# Side-chain swaps in a nanobody against a Bdellovibrio KH domain-containing protein

The target, a KH domain-containing protein from Bdellovibrio: MSTKFPVVIKRVLKADSDSLPTEPLTPVRDPQTQDLARKQILEIINFALKKLVSQPEKTEAEIQIGERTTLFVINTIQTDFGRILGSGGKTIGSLRTLVTAMAANQGIRAVVQIANEESYFLNKNHGK

The starting nanobody, numbered sequentially along its chain: EVQLVESGGGLVQAGGSLRLSCVASGITLSEYGSAWYRQPPGNERDWVATIFYDDGFYADSVKGRFTVSRDNAKNTLYLQMNSLEPEDTATYYCWDYDNQIWGQGTLVTVSS

A model of the two together, with the target as the first chain:
């Protein structure tokens, strides 16, 4: 593709692992550790969003915590909805899949939503 | 074929209760999320409540009075509305995030 794999300086030191380059299997259970994980996921979401949209300064996600679900709400301008959604919803679907996986590793059930996404489809309700 | 159909609206006195239903046909309601919106006469459509999995999220104006729920076996989204106020008068619509479609709406009129 047009861009080489992003240069991640391999100076990020990891513990010597003989054959397992994996994360710890220890579940994250305490509330402060989960809050840190939520903020880290939020930063990843915001970084990705700002590479997708035409006006990064008007796009930002926020966190809402439900009883058992963490909701990441994307706030953006309506002219950027299509860029975040992607063709056939593929871009937002991929983002949702990635966020769900990252959150699950930390014991968090997460959902990603575009604020007012439904208004984008208001004039596209079929036929009625 | 593919549609969401709301029902349960009607005329009710202030302080009363109504339960709205939204039945999906031609699609399965997503476990991911579904929502209720309302459009007061002459106004824009406002968010009311969303259910993601089994967690409900509510607009401040309805918190404590309304409860959203879903019955996956019946492919139905519900909105239980208690302590209704005249300001709750609106056409209520259901929305499904995964299928990205709106229902047709059901009118709720709350009289003082």
């Amino acid at each position: 593709m047009s861009t080489k794999f992003p240069v991640v300086i391999k100076r990020v030191l990891k513990a010597d692992s003989d054959s397992l380059p994996t994360e710890p299997l220890t579940p994250v259970r305490d509330p402060q550790t989960q809050d840190l994980a939520r903020k880290q996921i939020l930063e990843i979401i915001n970084f990705a969003l700002k590479k997708l949209v035409s006006q990064p300064e008007k796009t930002e996600a926020e966190i809402q915590i439900g009883e058992r679900t963490t909701l990441f709400v994307i706030n953006t301008i309506q002219t950027d909805f299509g860029r975040i959604l992607g063709s056939g919803g593929k871009t937002i679907g991929s983002l949702r899949t990635l966020v769900t996986a990252m959150a699950a590793n930390q014991g968090i059930r997460a959902v990603v939503q575009i604020a007012n996404e439904e208004s984008y489809f208001l004039n596209k309700n079929h036929g009625k | 074929e593919v549609q969401l159909v709301e029902s349960g609206g009607g005329l009710v006195q202030a302080g009363g209760s109504l339960r709205l239903s939204c039945v999906a046909s031609g699609i399965t309601l997503s476990e991911y999320g579904s929502a209720w919106y309302r459009q007061p006469p002459g106004n824009e459509r406002d968010w009311v409540a969303t259910i993601f999995y089994d967690d409900g999220f509510y607009a401040d104006s309805v918190k404590g009075r309304f409860t959203v729920s879903r019955d996956n076996a019946k492919n139905t989204l519900y909105l239980q509305m208690n302590s209704l106020e005249p300001e709750d008068t609106a056409t209520y619509y259901c929305w499904d995030y995964d299928n990205q479609i709106w229902g047709q709406g059901t009118l709720v009129t709350v009289s003082s």

All structures and outcomes here are a model's predictions, and none comes from a laboratory measurement.

## D55->Y

What happens when D55, in the binder's CDR2, becomes tyrosine?

The starting design, the first parent, has no reliable placement on the target, so D55 has no known partners. The mutant is predicted to bind more weakly. It cannot be placed either, leaving no contacts to explain the drop.

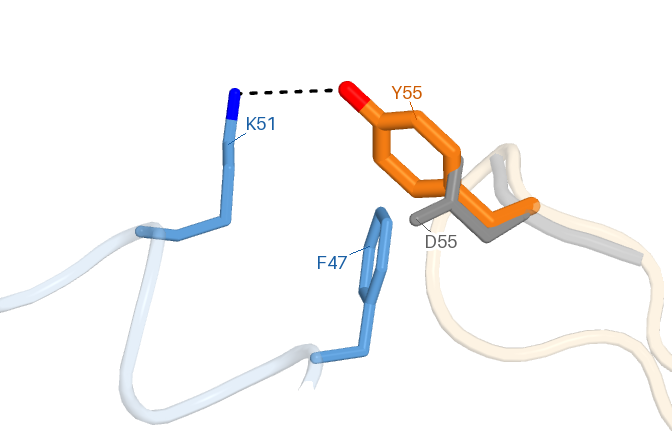
D55->Y near target F47 and K51, with the old binder laid onto the new pose, the old side chain gray, the new one orange and target residues blue. Dashes in these pictures mark polar contacts in a single prediction; only those that persist from model to model count as bonds in the text.

## F57->W and D98->E

How does the binder fare with a larger ring in CDR2 and a longer acid in CDR3?

Neither F57 nor D98 has identifiable contacts. Together the swaps are predicted to improve binding, and this mutant becomes the parent. A defined interface appears, with W57 against target G66 and L71 and E98 grazing target R96. The broader ring may help seat CDR2, but neither swap can be credited separately.

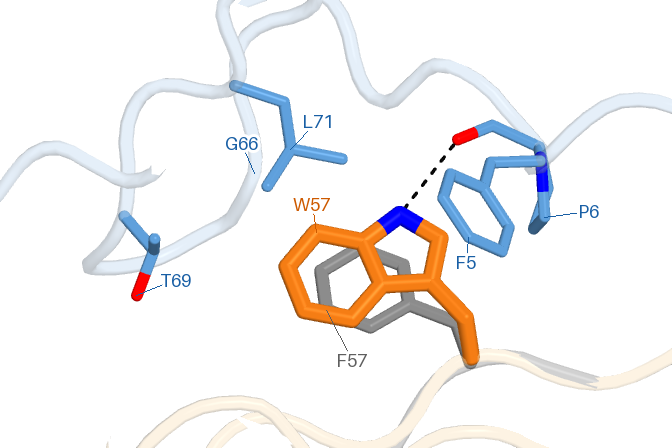
F57->W near target G66, T69 and L71, with the old binder laid onto the new pose.

## D55->F

Can phenylalanine stand in for the aspartate at binder position 55?

D55 now nestles against a target loop, forming a salt bridge with R68 and hydrogen bonds to T69 and the backbone of both residues. The mutant is predicted to bind much more weakly and has no dependable placement. Phenylalanine offers neither charge nor hydrogen bonding, which probably leaves the loop unanchored.

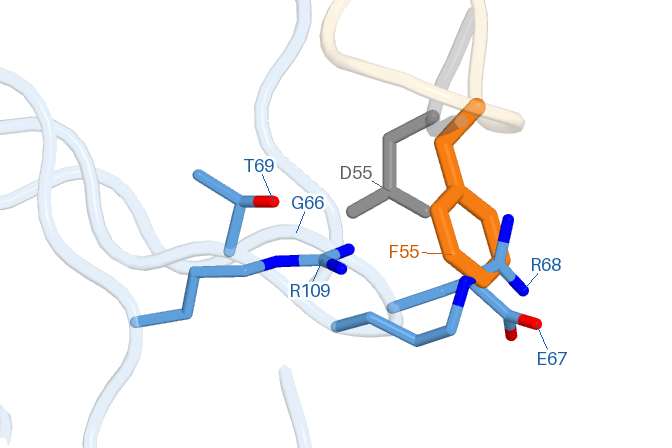
D55->F near target E67, R68 and T69, with the mutant laid onto the parent's pose.

## Y53->F

Does the hydroxyl of Y53 in CDR2 matter?

Y53 lies against target R109 and V111. Predicted binding is essentially unchanged, and the parent stays. F53 keeps both partners, while binder Q100 gains a hydrogen bond to target E117. The ring seems to do most of the work here.

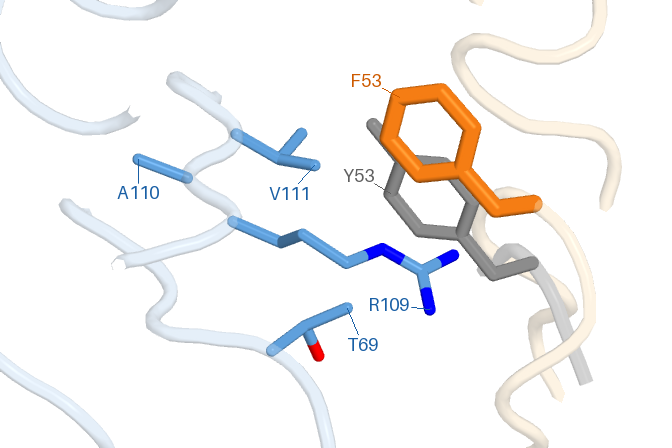
Y53->F beside target R109 and V111.

## Y53->E

And with an acid in place of that ring?

The parent's Y53 covers target V111 and adjoins positively charged R109. This swap is predicted to impair binding severely, and no clear binding mode remains. Glutamate could in principle pair with the arginine, but it is likely a poor cover for the nonpolar valine.

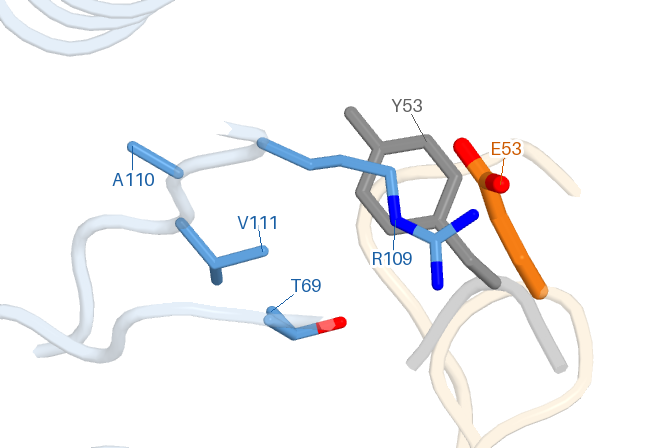
Y53->E near target R109 and V111, with the mutant laid onto the parent's pose.

## F52->Y and W57->F

What comes of changing two other CDR2 rings at once?

F52 touches target L71, V111 and Q113, and W57 touches target G66 and L71. The mutant is predicted to bind about as well as the parent, which is kept. Y52 adds a hydrogen bond to Q113, but F57 no longer reaches L71. Hydrogen bonds from binder Y32 to target T100 and from the binder's D54 backbone to target R68 also go, so gains and losses may cancel.

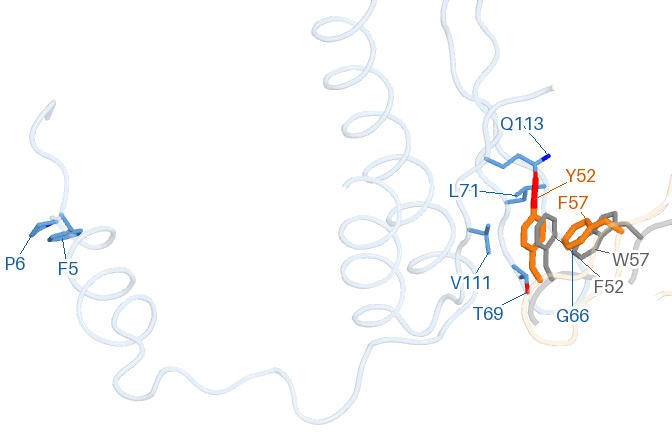
F52->Y and W57->F among target G66, L71, V111 and Q113.

## W95->Y and Y97->Q

How does a more polar CDR3 perform?

W95 rests on target E117, E118 and F121, and Y97 on target Q113. Predicted binding hardly moves, so the parent remains. Y95 hydrogen-bonds to E117 but leaves F121, while Q97 hydrogen-bonds to Q113 and reaches E117. The new bonds may offset the lost aromatic contact and the lost bond between binder Y32 and target T100.

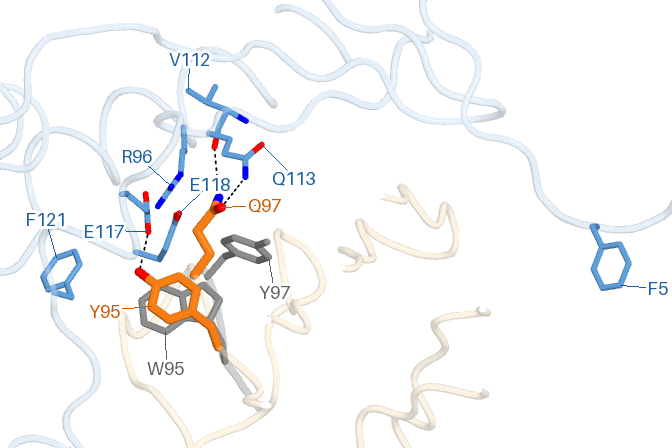
W95->Y and Y97->Q near target Q113, E117, E118 and F121.

## Y53->R and Y97->L

What if one tyrosine becomes arginine and another leucine?

Binder Y53 contacts target R109 and V111, and binder Y97 contacts target Q113. Much weaker binding is predicted, with no trustworthy arrangement of the complex. Arginine would bring like charge next to R109 and remove a ring from V111. That makes it a suspect, though this mutant alone cannot separate the swaps.

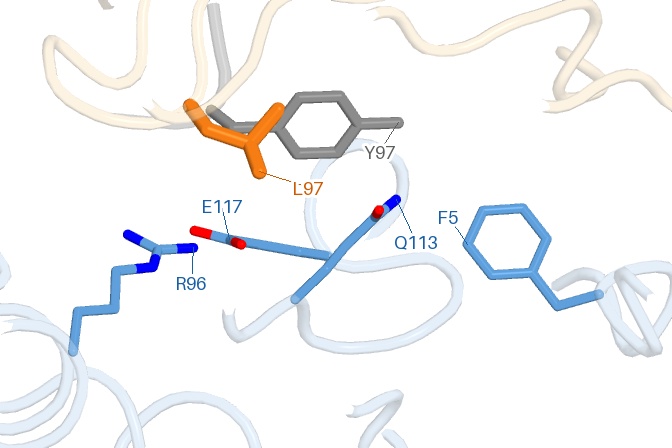
Y97->L near target R96, Q113 and E117.

## D55->I and Q100->Y

Do less polar side chains suit these CDR2 and CDR3 positions?

D55 holds target R68 and T69 through charge and hydrogen bonds, while Q100 leans on target F121. The pair is predicted to impair binding greatly, and the binder's position becomes uncertain. Isoleucine, like phenylalanine, cannot supply the aspartate's polar contacts. That could account for the result, leaving the effect of Y100 unknown.

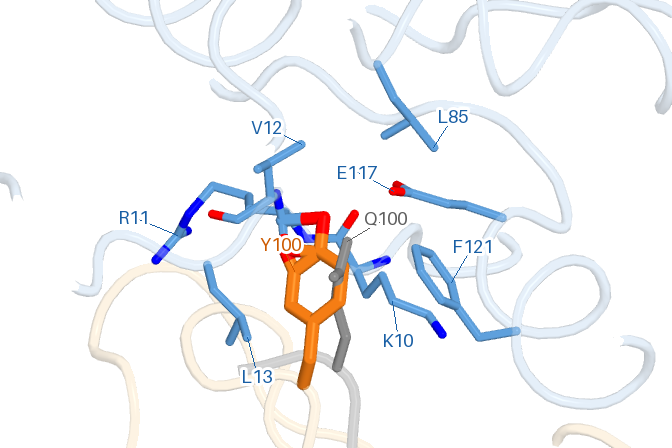
Q100->Y near target L85, E117 and F121.

## F52->P and D54->T

What do proline and threonine do in CDR2?

F52 sits on target L71, V111 and Q113. D54 forms salt bridges with target R68 and R109, and its backbone hydrogen-bonds to R68. This mutant is predicted to bind far more weakly and cannot be docked with confidence. Losing the ring, losing the charge or constraining the backbone with proline could each be responsible.

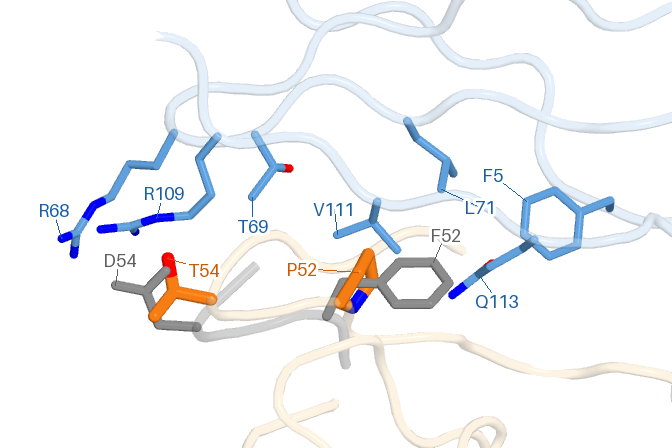
F52->P and D54->T near target R68, L71, R109 and V111.

## Y97->L

How does leucine at binder position 97 behave by itself?

The parent's Y97 touches only target Q113. The mutant is predicted to bind much more tightly and becomes the parent. L97 contacts both Q113 and the target's helical R96, and binder Y32 trades its hydrogen bond to target T100 for one to the target's V112 backbone. The smaller, branched side chain may let the surfaces settle closer. This also points to R53 as the liability in the earlier pairing.

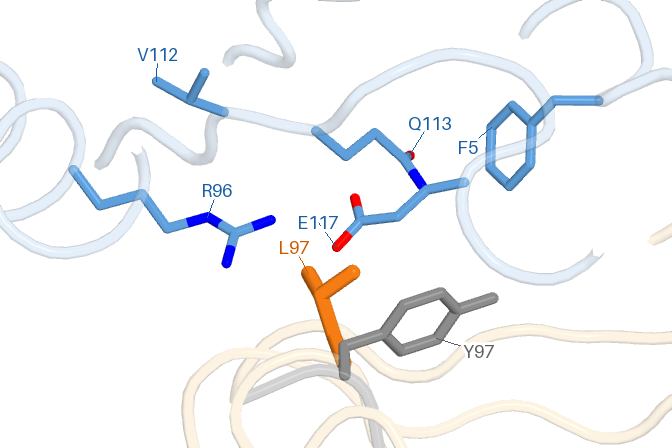
Y97->L among target R96, V112 and Q113.

## F52->M

Can methionine do the job of the F52 ring?

In this parent, F52 covers target L71 and V111. The swap is predicted to impair binding. M52 keeps both partners, but binder Y32 loses its bond to the target's V112 backbone. A flexible chain may brace this region less well than a ring, given the parent's neighboring residues.

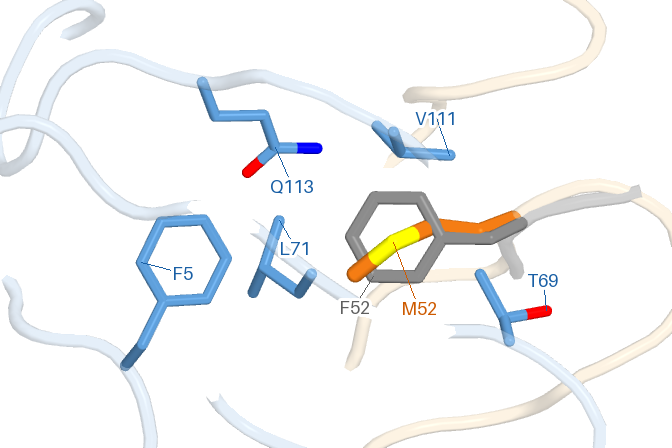
F52->M beside target L71 and V111.

## F52->M and Y53->F

What happens when the same methionine comes with phenylalanine next door?

Binder F52 and Y53 share target V111, with F52 also on L71 and Y53 on R109. The mutant is predicted to bind far more weakly. The new residues keep those contacts, yet binder Y32 loses both target R96 and the V112 backbone bond. The drop exceeds that for M52 alone, suggesting that F53, harmless earlier, carries a cost in this setting.

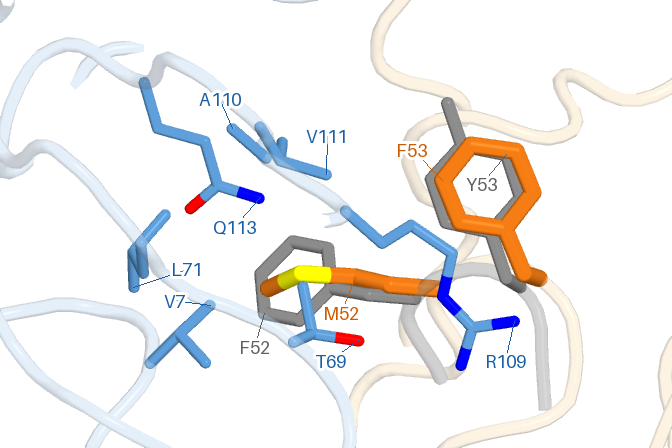
F52->M and Y53->F near target L71, R109 and V111.

## Y32->F and Y58->G

What follows from removing a CDR1 hydroxyl and a CDR2 ring?

Y32 lies on target R96 and V111 and hydrogen-bonds to the V112 backbone, whereas Y58 has no steady partner. A large loss of binding is predicted. The binder shifts, F32 retains only V111, and G58 brushes target V7, I9 and V12. Binder D55 gains a salt bridge to target R109, while binder W57 leaves target Q64. The missing hydroxyl is a plausible cause, although glycine may also loosen CDR2.

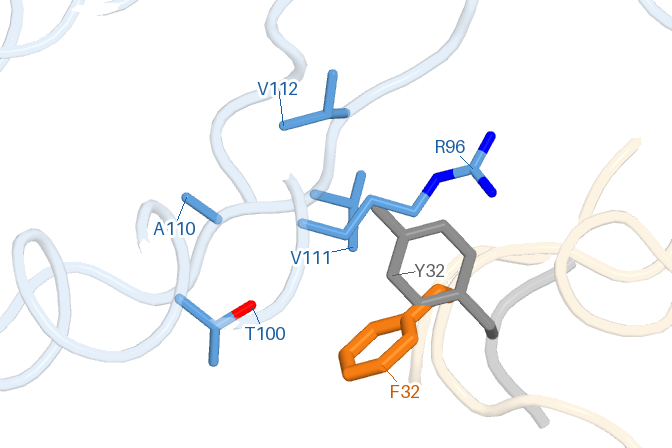
Y32->F near target R96, V111 and V112.

## G33->Y and F52->M

How does methionine at binder position 52 fare alongside a new CDR1 ring?

G33 makes no steady contact, and F52 touches target L71 and V111. This mutant is predicted to bind more tightly and takes over as parent. The binder repositions, with Y33 on target V111 and Q113, M52 extending to target T69, and L97 reaching target E117. Since M52 alone is unfavorable, Y33 probably drives the gain by filling the space that glycine leaves empty. Whether it needs methionine's flexibility nearby is untested.

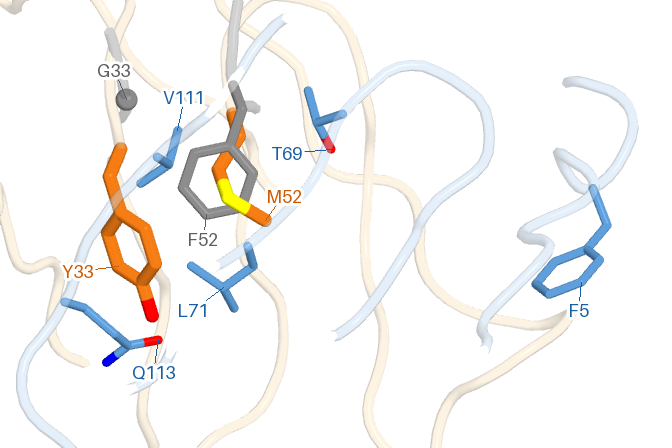
G33->Y and F52->M among target T69, L71, V111 and Q113.

## Y32->F

What does removing just the hydroxyl of binder Y32 do?

Y32 still contacts target R96 and V111 and bonds to the V112 backbone. The swap is predicted to impair binding sharply. The binder shifts, and F32 only skims target T100 and V111. Binder Y33 and Q100 gain hydrogen bonds to target Q113 and E117, respectively, but binder Y53 leaves V111 and W57 loses its bond to target T69. The hydroxyl appears to hold the wider interface in register.

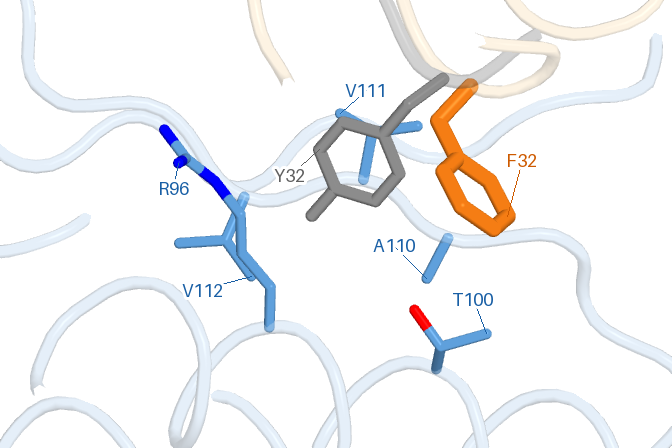
Y32->F beside target T100, V111 and V112.

## L97->W

How does tryptophan compare with leucine in CDR3?

L97 sits against target R96 and E117. The mutant is predicted to bind much more weakly, with no convincing placement. Leucine also outperforms tyrosine here, so the space probably suits a compact side chain better than a bulky ring.

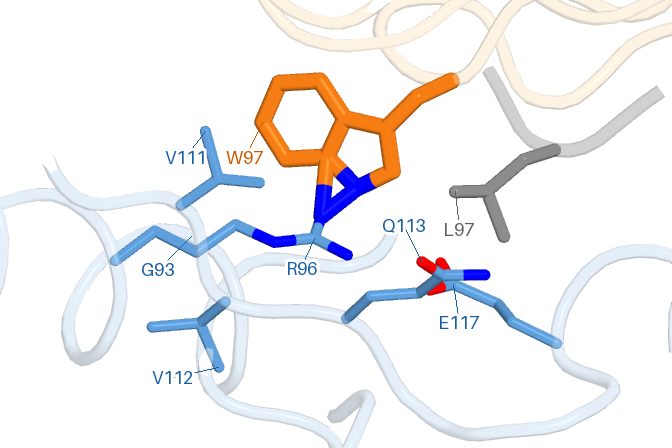
L97->W near target R96, Q113 and E117.

## G56->P and W95->V

What about proline in CDR2 together with valine in CDR3?

G56 has no steady partner, while W95 lies on target E118 and F121. Predicted binding is far weaker, and the complex is poorly defined. Proline may distort the turn beside binder D54 and D55, and valine may be too short to reach the target helix. Their effects cannot be separated.

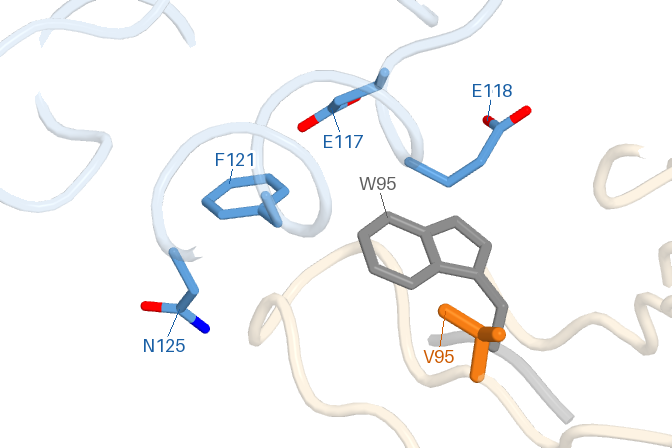
W95->V near target E118 and F121.

## D55->S and W95->Y

Can serine and tyrosine take over from aspartate and tryptophan?

Binder D55 hydrogen-bonds to target T69 and the backbone from E67 to T69, despite the like charge of E67. Binder W95 contacts target E118 and F121. These swaps are predicted to impair binding heavily, leaving no reliable placement. Y95 is tolerated in an earlier pairing, so suspicion falls on serine, which probably cannot reproduce the carboxylate's network. Neither swap is isolated, however.

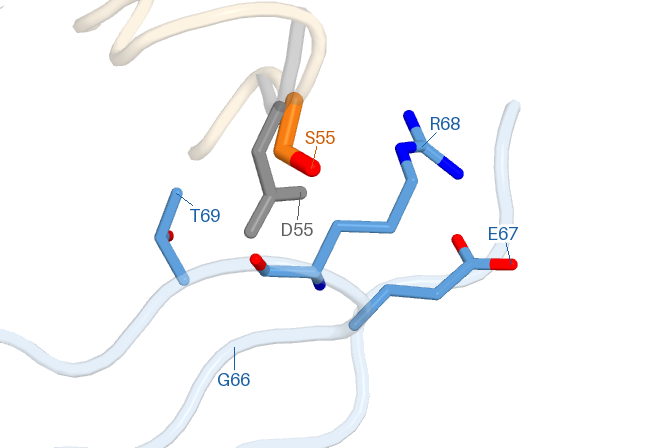
D55->S near target E67, R68 and T69, with the mutant laid onto the parent's pose.

## The resulting design

The best design overall carries G33->Y, F52->M, F57->W, Y97->L and D98->E. It has a confidently modelled interface and is predicted to bind far more tightly than the start.

Its sequence: EVQLVESGGGLVQAGGSLRLSCVASGITLSEYYSAWYRQPPGNERDWVATIMYDDGWYADSVKGRFTVSRDNAKNTLYLQMNSLEPEDTATYYCWDLENQIWGQGTLVTVSS

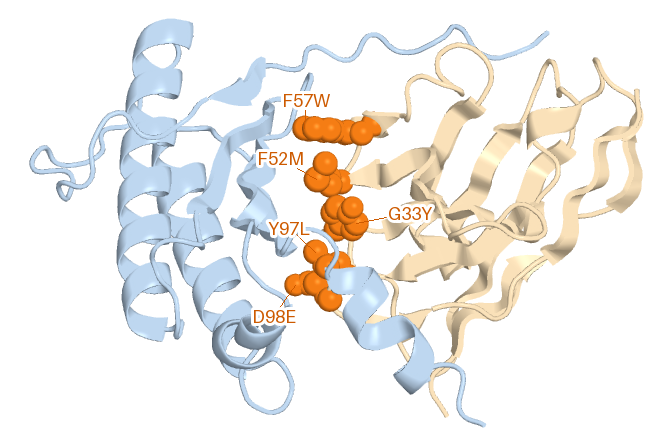
The whole final complex, with the target pale blue, the binder pale orange and side chains that differ from the start as orange spheres.

## What does this target want from a binder?

The predictions favor hydrophobic cover for the target strands around L71 and V111, supplied by binder Y32, Y33, M52, Y53 and W57. Position 32 calls for tyrosine, whose hydroxyl appears to anchor it to the target's V112 backbone. Position 53 suits a ring, and methionine at 52 is favored only alongside Y33.

At the target's E67 to T69 loop, the predictions favor aspartate at binder position 55 for its hydrogen bonds, with binder D54 pairing with target R68 and R109. Along the helices, they favor compact leucine at binder position 97, against target R96 and E117, and an aromatic residue at 95, near target E118 and F121. Binder Q100 and the framework's Y37 and W102 complete that side.

The changes they disfavor are replacing D55, removing the Y32 hydroxyl, putting either charge at 53 and placing a bulky ring at 97. Proline in CDR2 also looks risky, though it appears only with other swaps.